Q: The target is a DUF1822 family protein from Cyanophyceae.

Target sequence: MLKSTINPTWEKLDKLSIASLESIGREHLQYSNFTIFCYWDEQDNFYEEVIFKQPLSVELSSYALGKNLQENPAEYWIELKYLLKNNLSVESETKICPDNPIGEMTLILDANFNFIDENWSLDIDSPFITAKLEKEEGID

Starting minibinder: DDDDDKKKDKKKKKELIKMLKIIKKFLEELNDIMKEDEDDPFREFFLKYLVRQIKKLLERVFKFLKDFGDDEDVEEDRKLFEELIKEFQKLIQ

In silico complex, binder last:
């Protein structure tokens, strides 16, 4: 593979601070009002709506560059992965601070940082989200 | 046996109805934001976001409807799906 030339898209990505990349994730969540529609969990349970409780911490865990060979010319896309955590800093709690994420958000952006797609992997049983499960026939 | 399959079919049909309602909501939001006259980064993001979400849901609904074949119980849902596709295509032209 090529190893002598730095990819311009990679250079743009590396020039951004971690804080700037984390702001992209926070802004996306703000724009989507901290809500996911139509989520299927690992057990194929359907949730019409999943809402993240505040405060929510968005921490960058990785970034990558992909190459879409189905386009001519080939186009690059940016992958940003974020760990989502509840940021309750209750000073008196003894076991508050394990880094137990609520889930992961993956953003896919084009080379100009425009939105292409989002993907989620959530701990649906987390007390820090509200998941609207399809009701059974009985009413409660 | 057959009772379990019937219960799964009923659950799947409820999911289908919910997806169709959400697609309709997203189409209304897409139509509304396309009428806005501002050069706004939120508008550009939200347009792309809504288009992507509608495409994902339409693909999922298409797959659901294939699984039911010519089932009379979903005929009205199939008609709504076709109408929503036409509406979506009109909006993104």

A: Every structure here is a model of the binder on its target, and every binding outcome is predicted from those models rather than measured.

Q: The first round changes the binder from K to Y at position 14 and from L to F at position 57. What happens?

A: The pair is computed to be strongly unfavorable against the starting design, which remains the reference, meaning the best design so far. Originally, K14 in helix 1 rests against target E134, and L57 in helix 2 against target C38. The variant cannot be placed reliably on the target. Either ring might be too bulky, but their effects cannot be separated.

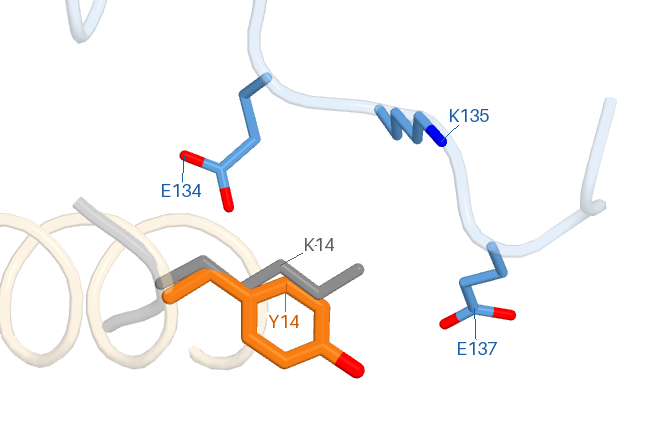
K to Y at position 14, overlaid on the earlier pose, with the old side chain gray, the new one orange and target E134, K135 and E137 blue. In every panel, a dashed line is a polar contact in that particular model; the discussion ignores those that don't recur across predictions.

Q: What about K to N at position 48?

A: This substitution is computed to be unfavorable. In helix 2, K48 only grazes target N114 and F115, and asparagine grazes just F115. Elsewhere, binder F45 loses its packing against target H28 and F115, which may outweigh the contacts gained by binder E15, I22 and Y49.

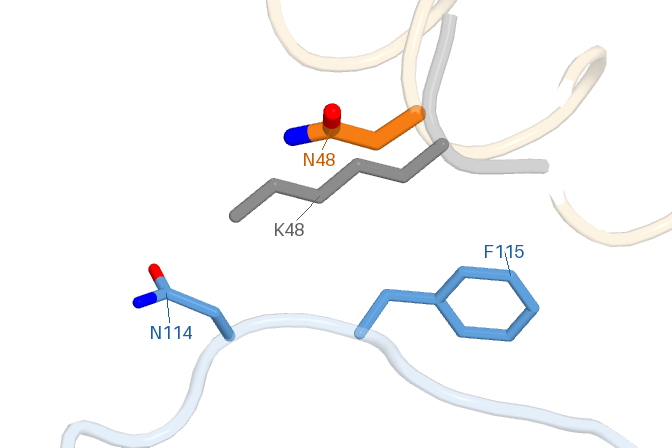
K to N at position 48, beside target N114 and F115.

Q: And F to L at position 42 with L to T at position 57?

A: Together they are computed to be highly unfavorable. In the reference, these helix 2 residues meet target Y31 and C38, respectively. Both become smaller, and threonine adds polarity, so hydrophobic packing may suffer. With no dependable model of this complex, neither can be singled out.

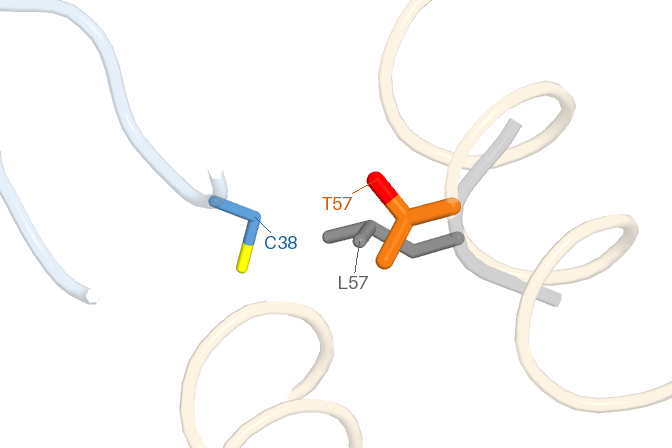
L to T at position 57, overlaid on the earlier pose near target C38.

Q: How do R to K at position 52 and K to Y at position 56 fare?

A: The computed result is very unfavorable. Binder R52 and K56 both form salt bridges from helix 2 to target D117, and K56 also hydrogen-bonds to the backbone of target E118. The variant's placement is uncertain, but removing one positive charge and shortening the other side chain plausibly suits this acidic patch poorly.

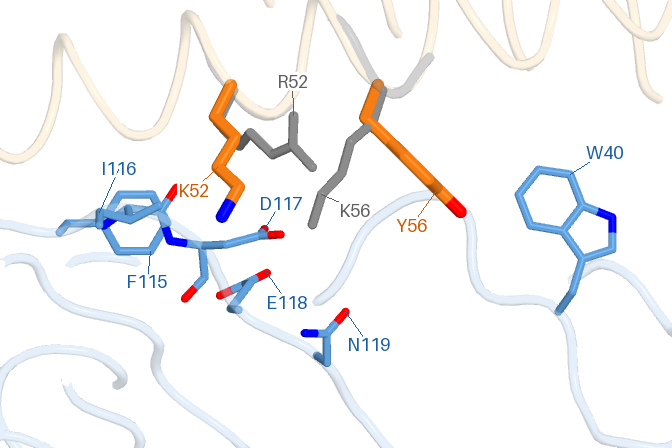
R to K at position 52 and K to Y at position 56, overlaid on the earlier pose around target D117 and E118.

Q: What does R to H at position 52 do?

A: It is computed to be unfavorable. Histidine lies against target F115 and D117, with hydrogen bonds to D117 and the I116 backbone, but the salt bridge is gone. The contacts of this short, mostly neutral side chain apparently fall short of replacing arginine's.

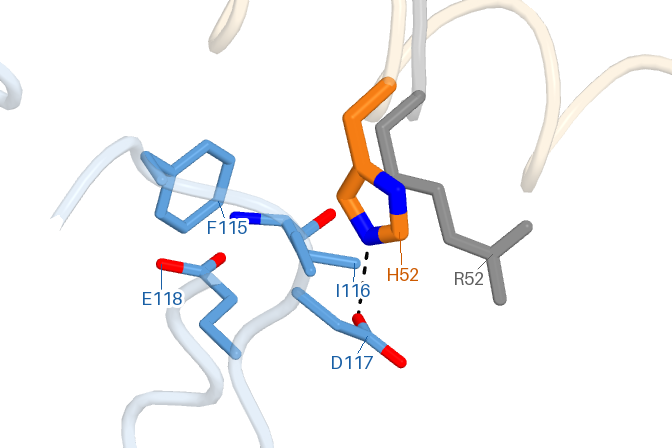
R to H at position 52, with target F115, I116, D117 and E118.

Q: What follows from M to R at position 19?

A: The round is computed to be strongly unfavorable. M19 in helix 1 sits against target W40, a natural pairing of a flexible nonpolar chain with an aromatic ring. No trustworthy arrangement emerges with arginine, perhaps because its charge is costly to bury there.

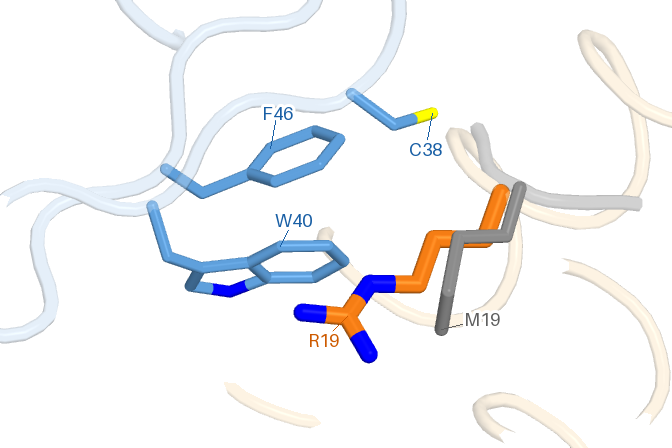
M to R at position 19, overlaid on the earlier pose among target C38, W40 and F46.

Q: And F to D at position 26?

A: This too is computed to be very unfavorable. F26 in helix 1 meets the ring of target F37, whereas the variant has no reliable placement. A small, charged aspartate probably cannot cover that hydrophobic surface.

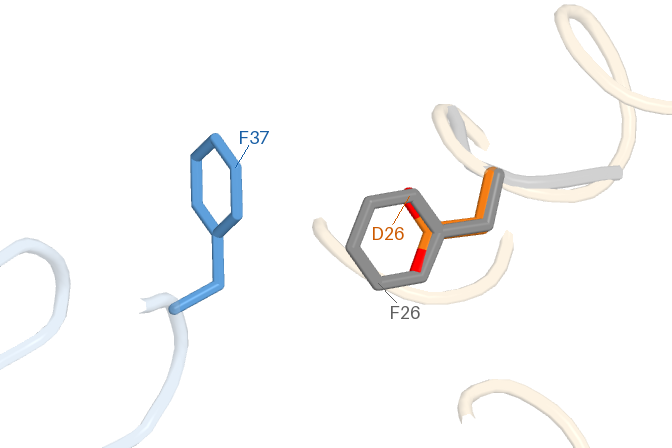
F to D at position 26, overlaid on the earlier pose beside target F37.

Q: How does K to N at position 18 turn out?

A: It is computed to be unfavorable by a wide margin. From helix 1, lysine runs along target F46, E48 and E134 and forms a salt bridge with E48. Asparagine offers only a hydrogen bond to E134. The lost packing could matter as much as the charge, since much of lysine's length is hydrocarbon.

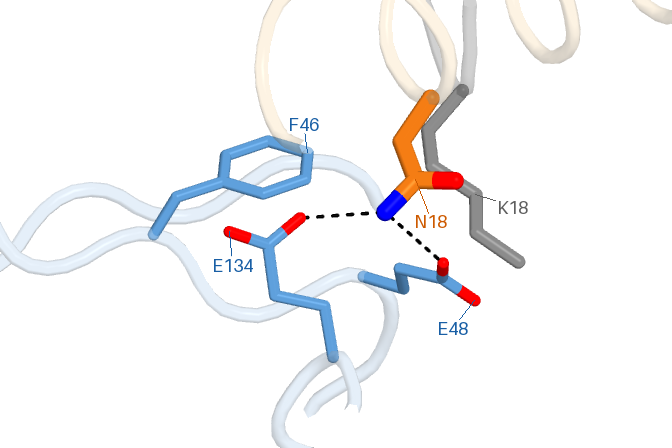
K to N at position 18, with target F46, E48 and E134.

Q: What about R to Q at position 52 plus L to V at position 57?

A: The combination is computed to be unfavorable, so the starting design is still the reference. Glutamine stays against target D117 without the salt bridge, and valine still reaches target C38. The cost could come from either substitution or both.

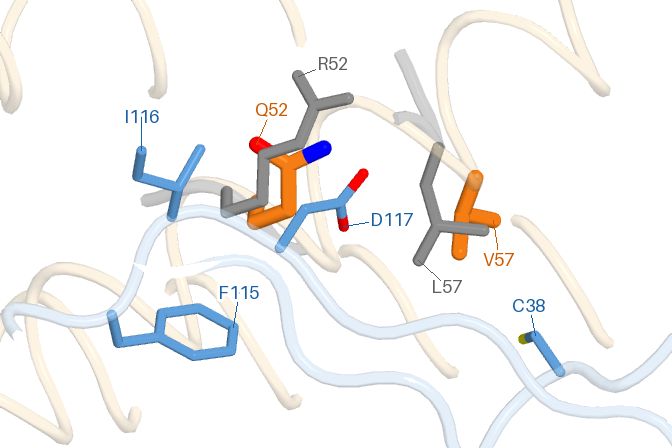
R to Q at position 52 and L to V at position 57, near target D117 and C38.

Q: What comes of K to M at position 25?

A: Methionine is computed to be favorable, and this variant becomes the reference. K25 in helix 1 only brushes target F37, while M25 settles against the ring. It likely extends the hydrophobic patch that binder F26 already forms there.

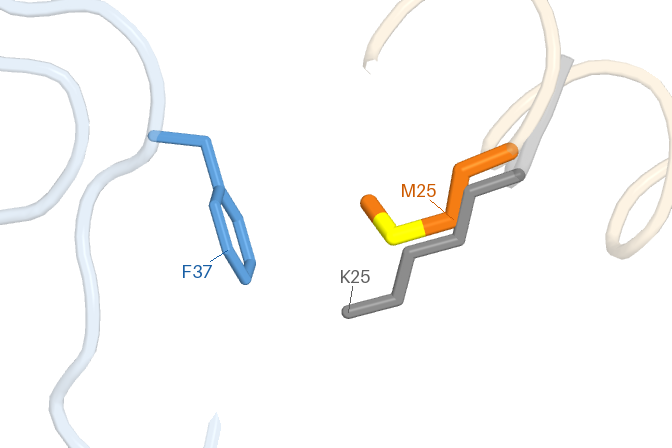
K to M at position 25, beside target F37.

Q: With M25 in place, what does I to V at position 22 do?

A: The computed effect is about neutral, and I22 stays. Valine keeps this helix 1 contact with target C38 and adds target F37, while binder K18 gains a salt bridge to target E134. The added contacts bring no clear benefit.

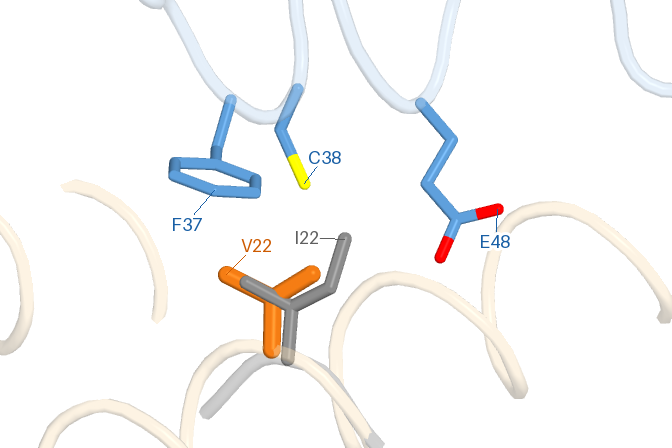
I to V at position 22, with target F37, C38 and E48.

Q: And F to W at position 45?

A: This is computed to be favorable, so W45 joins M25 in the reference. Phenylalanine in helix 2 already touches target H28, Y31 and F115. Tryptophan keeps those partners, reaches target S32 and hydrogen-bonds to H28. Its broader ring and NH group seem well matched to a site that is both aromatic and polar.

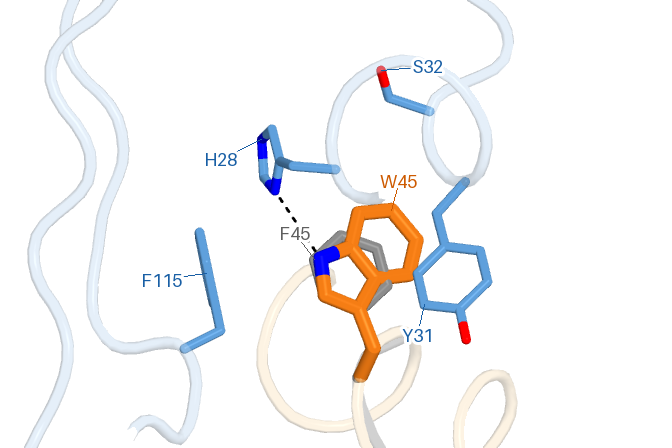
F to W at position 45, among target H28, Y31, S32 and F115.

Q: How does K to R at position 14 compare?

A: It is computed to be essentially neutral and is not kept. In the current reference, K14 just skims target E136, whereas arginine forms a salt bridge with target E134. Pairing with a loop residue may add little if water competes for both charges.

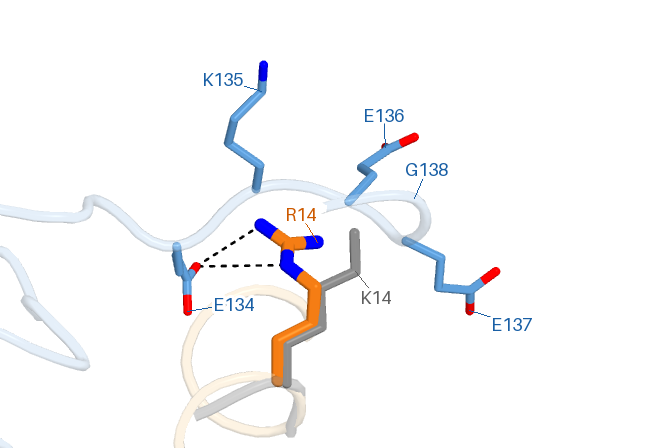
K to R at position 14, alongside target residues E134 to G138.

Q: What about E to R at position 15 with R to H at position 60?

A: That round is computed to be unfavorable. In helix 1, R15 keeps the contact with target F46, removes a like-charge approach to target E134, and forms salt bridges with target D44 and E134. In helix 2, H60 still touches target W40 but lacks the salt bridge R60 makes to D44. That loss may outweigh the gains, though this round cannot separate the two substitutions.

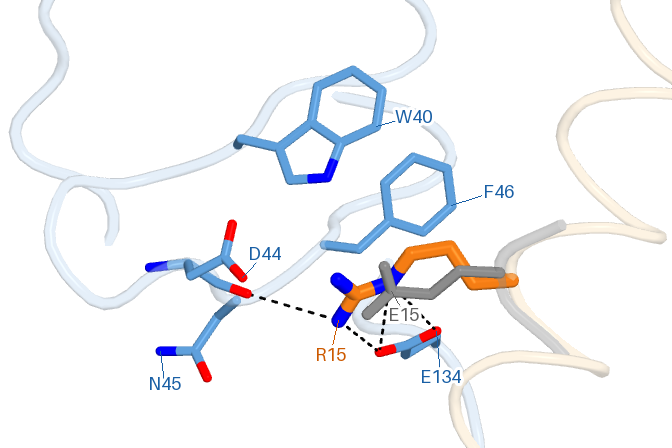
E to R at position 15, near target D44, F46 and E134.

Q: What happens with F to V at position 42?

A: Little change is computed, and F42 is retained. Valine still meets target Y31, so this contact does not appear to require a ring. Elsewhere, binder K21 gains a salt bridge to target E48, binder I22 reaches target F37, and binder W45 trades target S32 for L109.

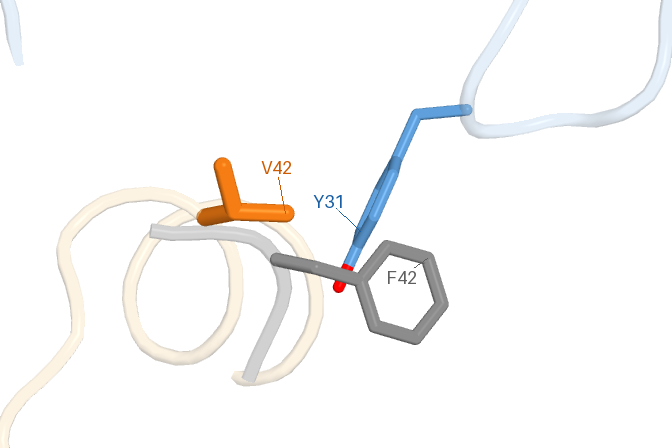
F to V at position 42, beside target Y31.

Q: And K to V at position 18 together with K to N at position 48?

A: The pair is computed to be favorable, and both enter the reference. K18 by now lies only against target F46, while V18 fits against F46, E48 and E134. N48 rests more fully on target F115 than lysine does. Binder K21 gains a salt bridge to target E48 and binder K11 a hydrogen bond to the target D44 backbone, although binder R60 loses its bridge to D44.

Valine may supply the nonpolar packing that asparagine lacks at position 18, with K21 pairing with the acid instead. Since N48 alone is unfavorable in the starting design, V18 is a tempting explanation, but the background differs and no variant isolates it.

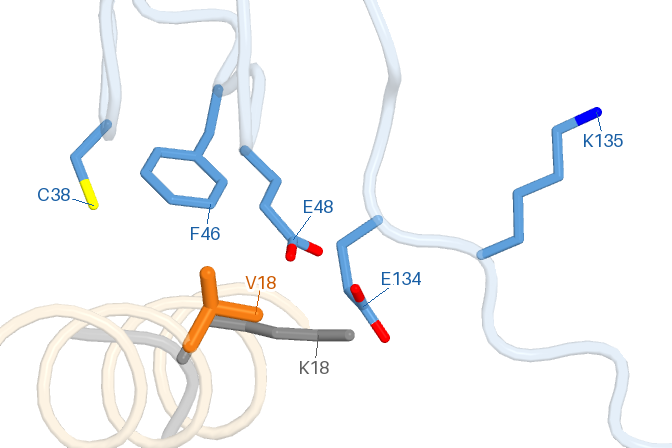
K to V at position 18, near target F46, E48 and E134.

Q: What does E to R at position 15 do by itself?

A: Alone it is computed to be about neutral, so E15 stays. Both side chains touch target F46. Arginine exchanges a hydrogen bond to target W40 for a salt bridge with target E134 and a hydrogen bond to the target D44 backbone, which binder K11 loses. These trades may cancel. The result also hints that H60 carries the cost in the earlier pairing, though the reference has since changed.

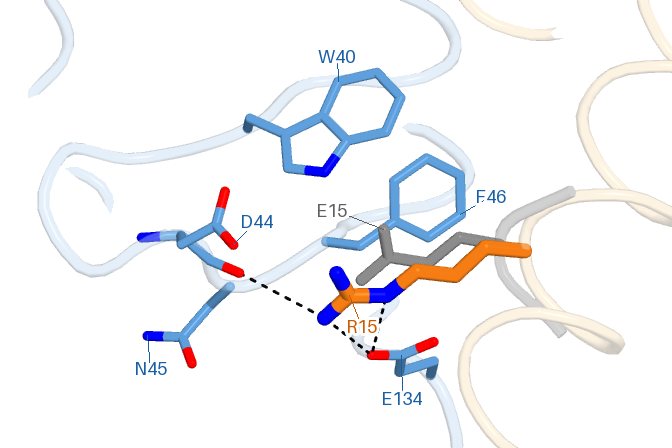
E to R at position 15, with target W40, D44, F46 and E134.

Q: How about R to Y at position 52?

A: The computed outcome is roughly unchanged, and R52 is kept. Tyrosine spreads across target F115, D117 and E118, hydrogen-bonding to D117 and the E118 backbone. Binder positions 52 and 56 both lose their salt bridges to D117. Broad packing and hydrogen bonds can apparently compensate here, perhaps because tyrosine reaches farther than histidine.

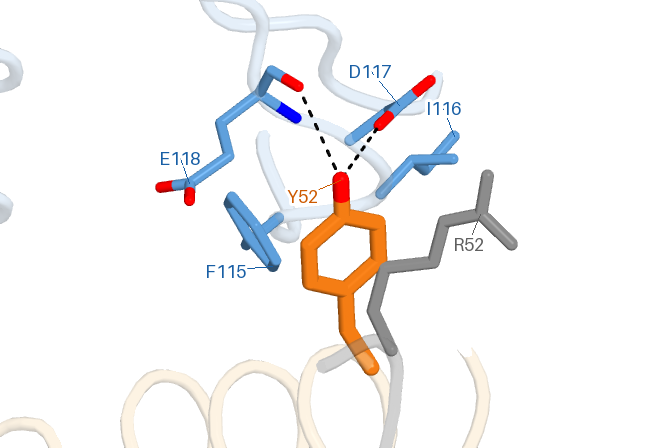
R to Y at position 52, with target F115, I116, D117 and E118.

Q: Which design is best overall?

A: The one carrying V18, M25, W45 and N48. It is computed to be far more favorable than the start, and its interface is predicted with confidence.

Final sequence: DDDDDKKKDKKKKKELIVMLKIIKMFLEELNDIMKEDEDDPFREWFLNYLVRQIKKLLERVFKFLKDFGDDEDVEEDRKLFEELIKEFQKLIQ

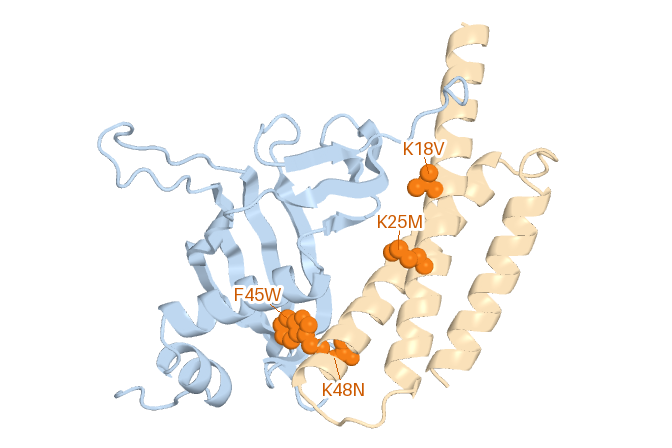
The whole final complex, with the target pale blue, the binder pale orange and the side chains that differ from the start as orange spheres.

Q: What does this target want from a binder?

A: The predictions favor nonpolar coverage of the target's aromatic residues. On binder helix 1, that means V18 against target F46, M19 against W40, and I22, M25 and F26 around F37. On helix 2, they favor a large ring able to hydrogen-bond at position 45, facing target H28, Y31 and F115 and supported by binder F42 and Y49, along with leucine at position 57 against target C38. Valine is tolerated at binder positions 22 and 42.

Around this core, the favored design pairs long basic side chains with target acids: binder K21 with E48, and binder R52 and K56 with D117, although tyrosine does about as well at position 52.

The predictions argue against putting charge into the core, as with arginine at binder position 19 or aspartate at 26, and against short polar replacements such as asparagine at 18 or histidine at 52. Changes at 56, 57 and 60 call for caution, though they appear only in unfavorable pairs. Extra salt bridges to the target loop at E134 bring no clear predicted gain.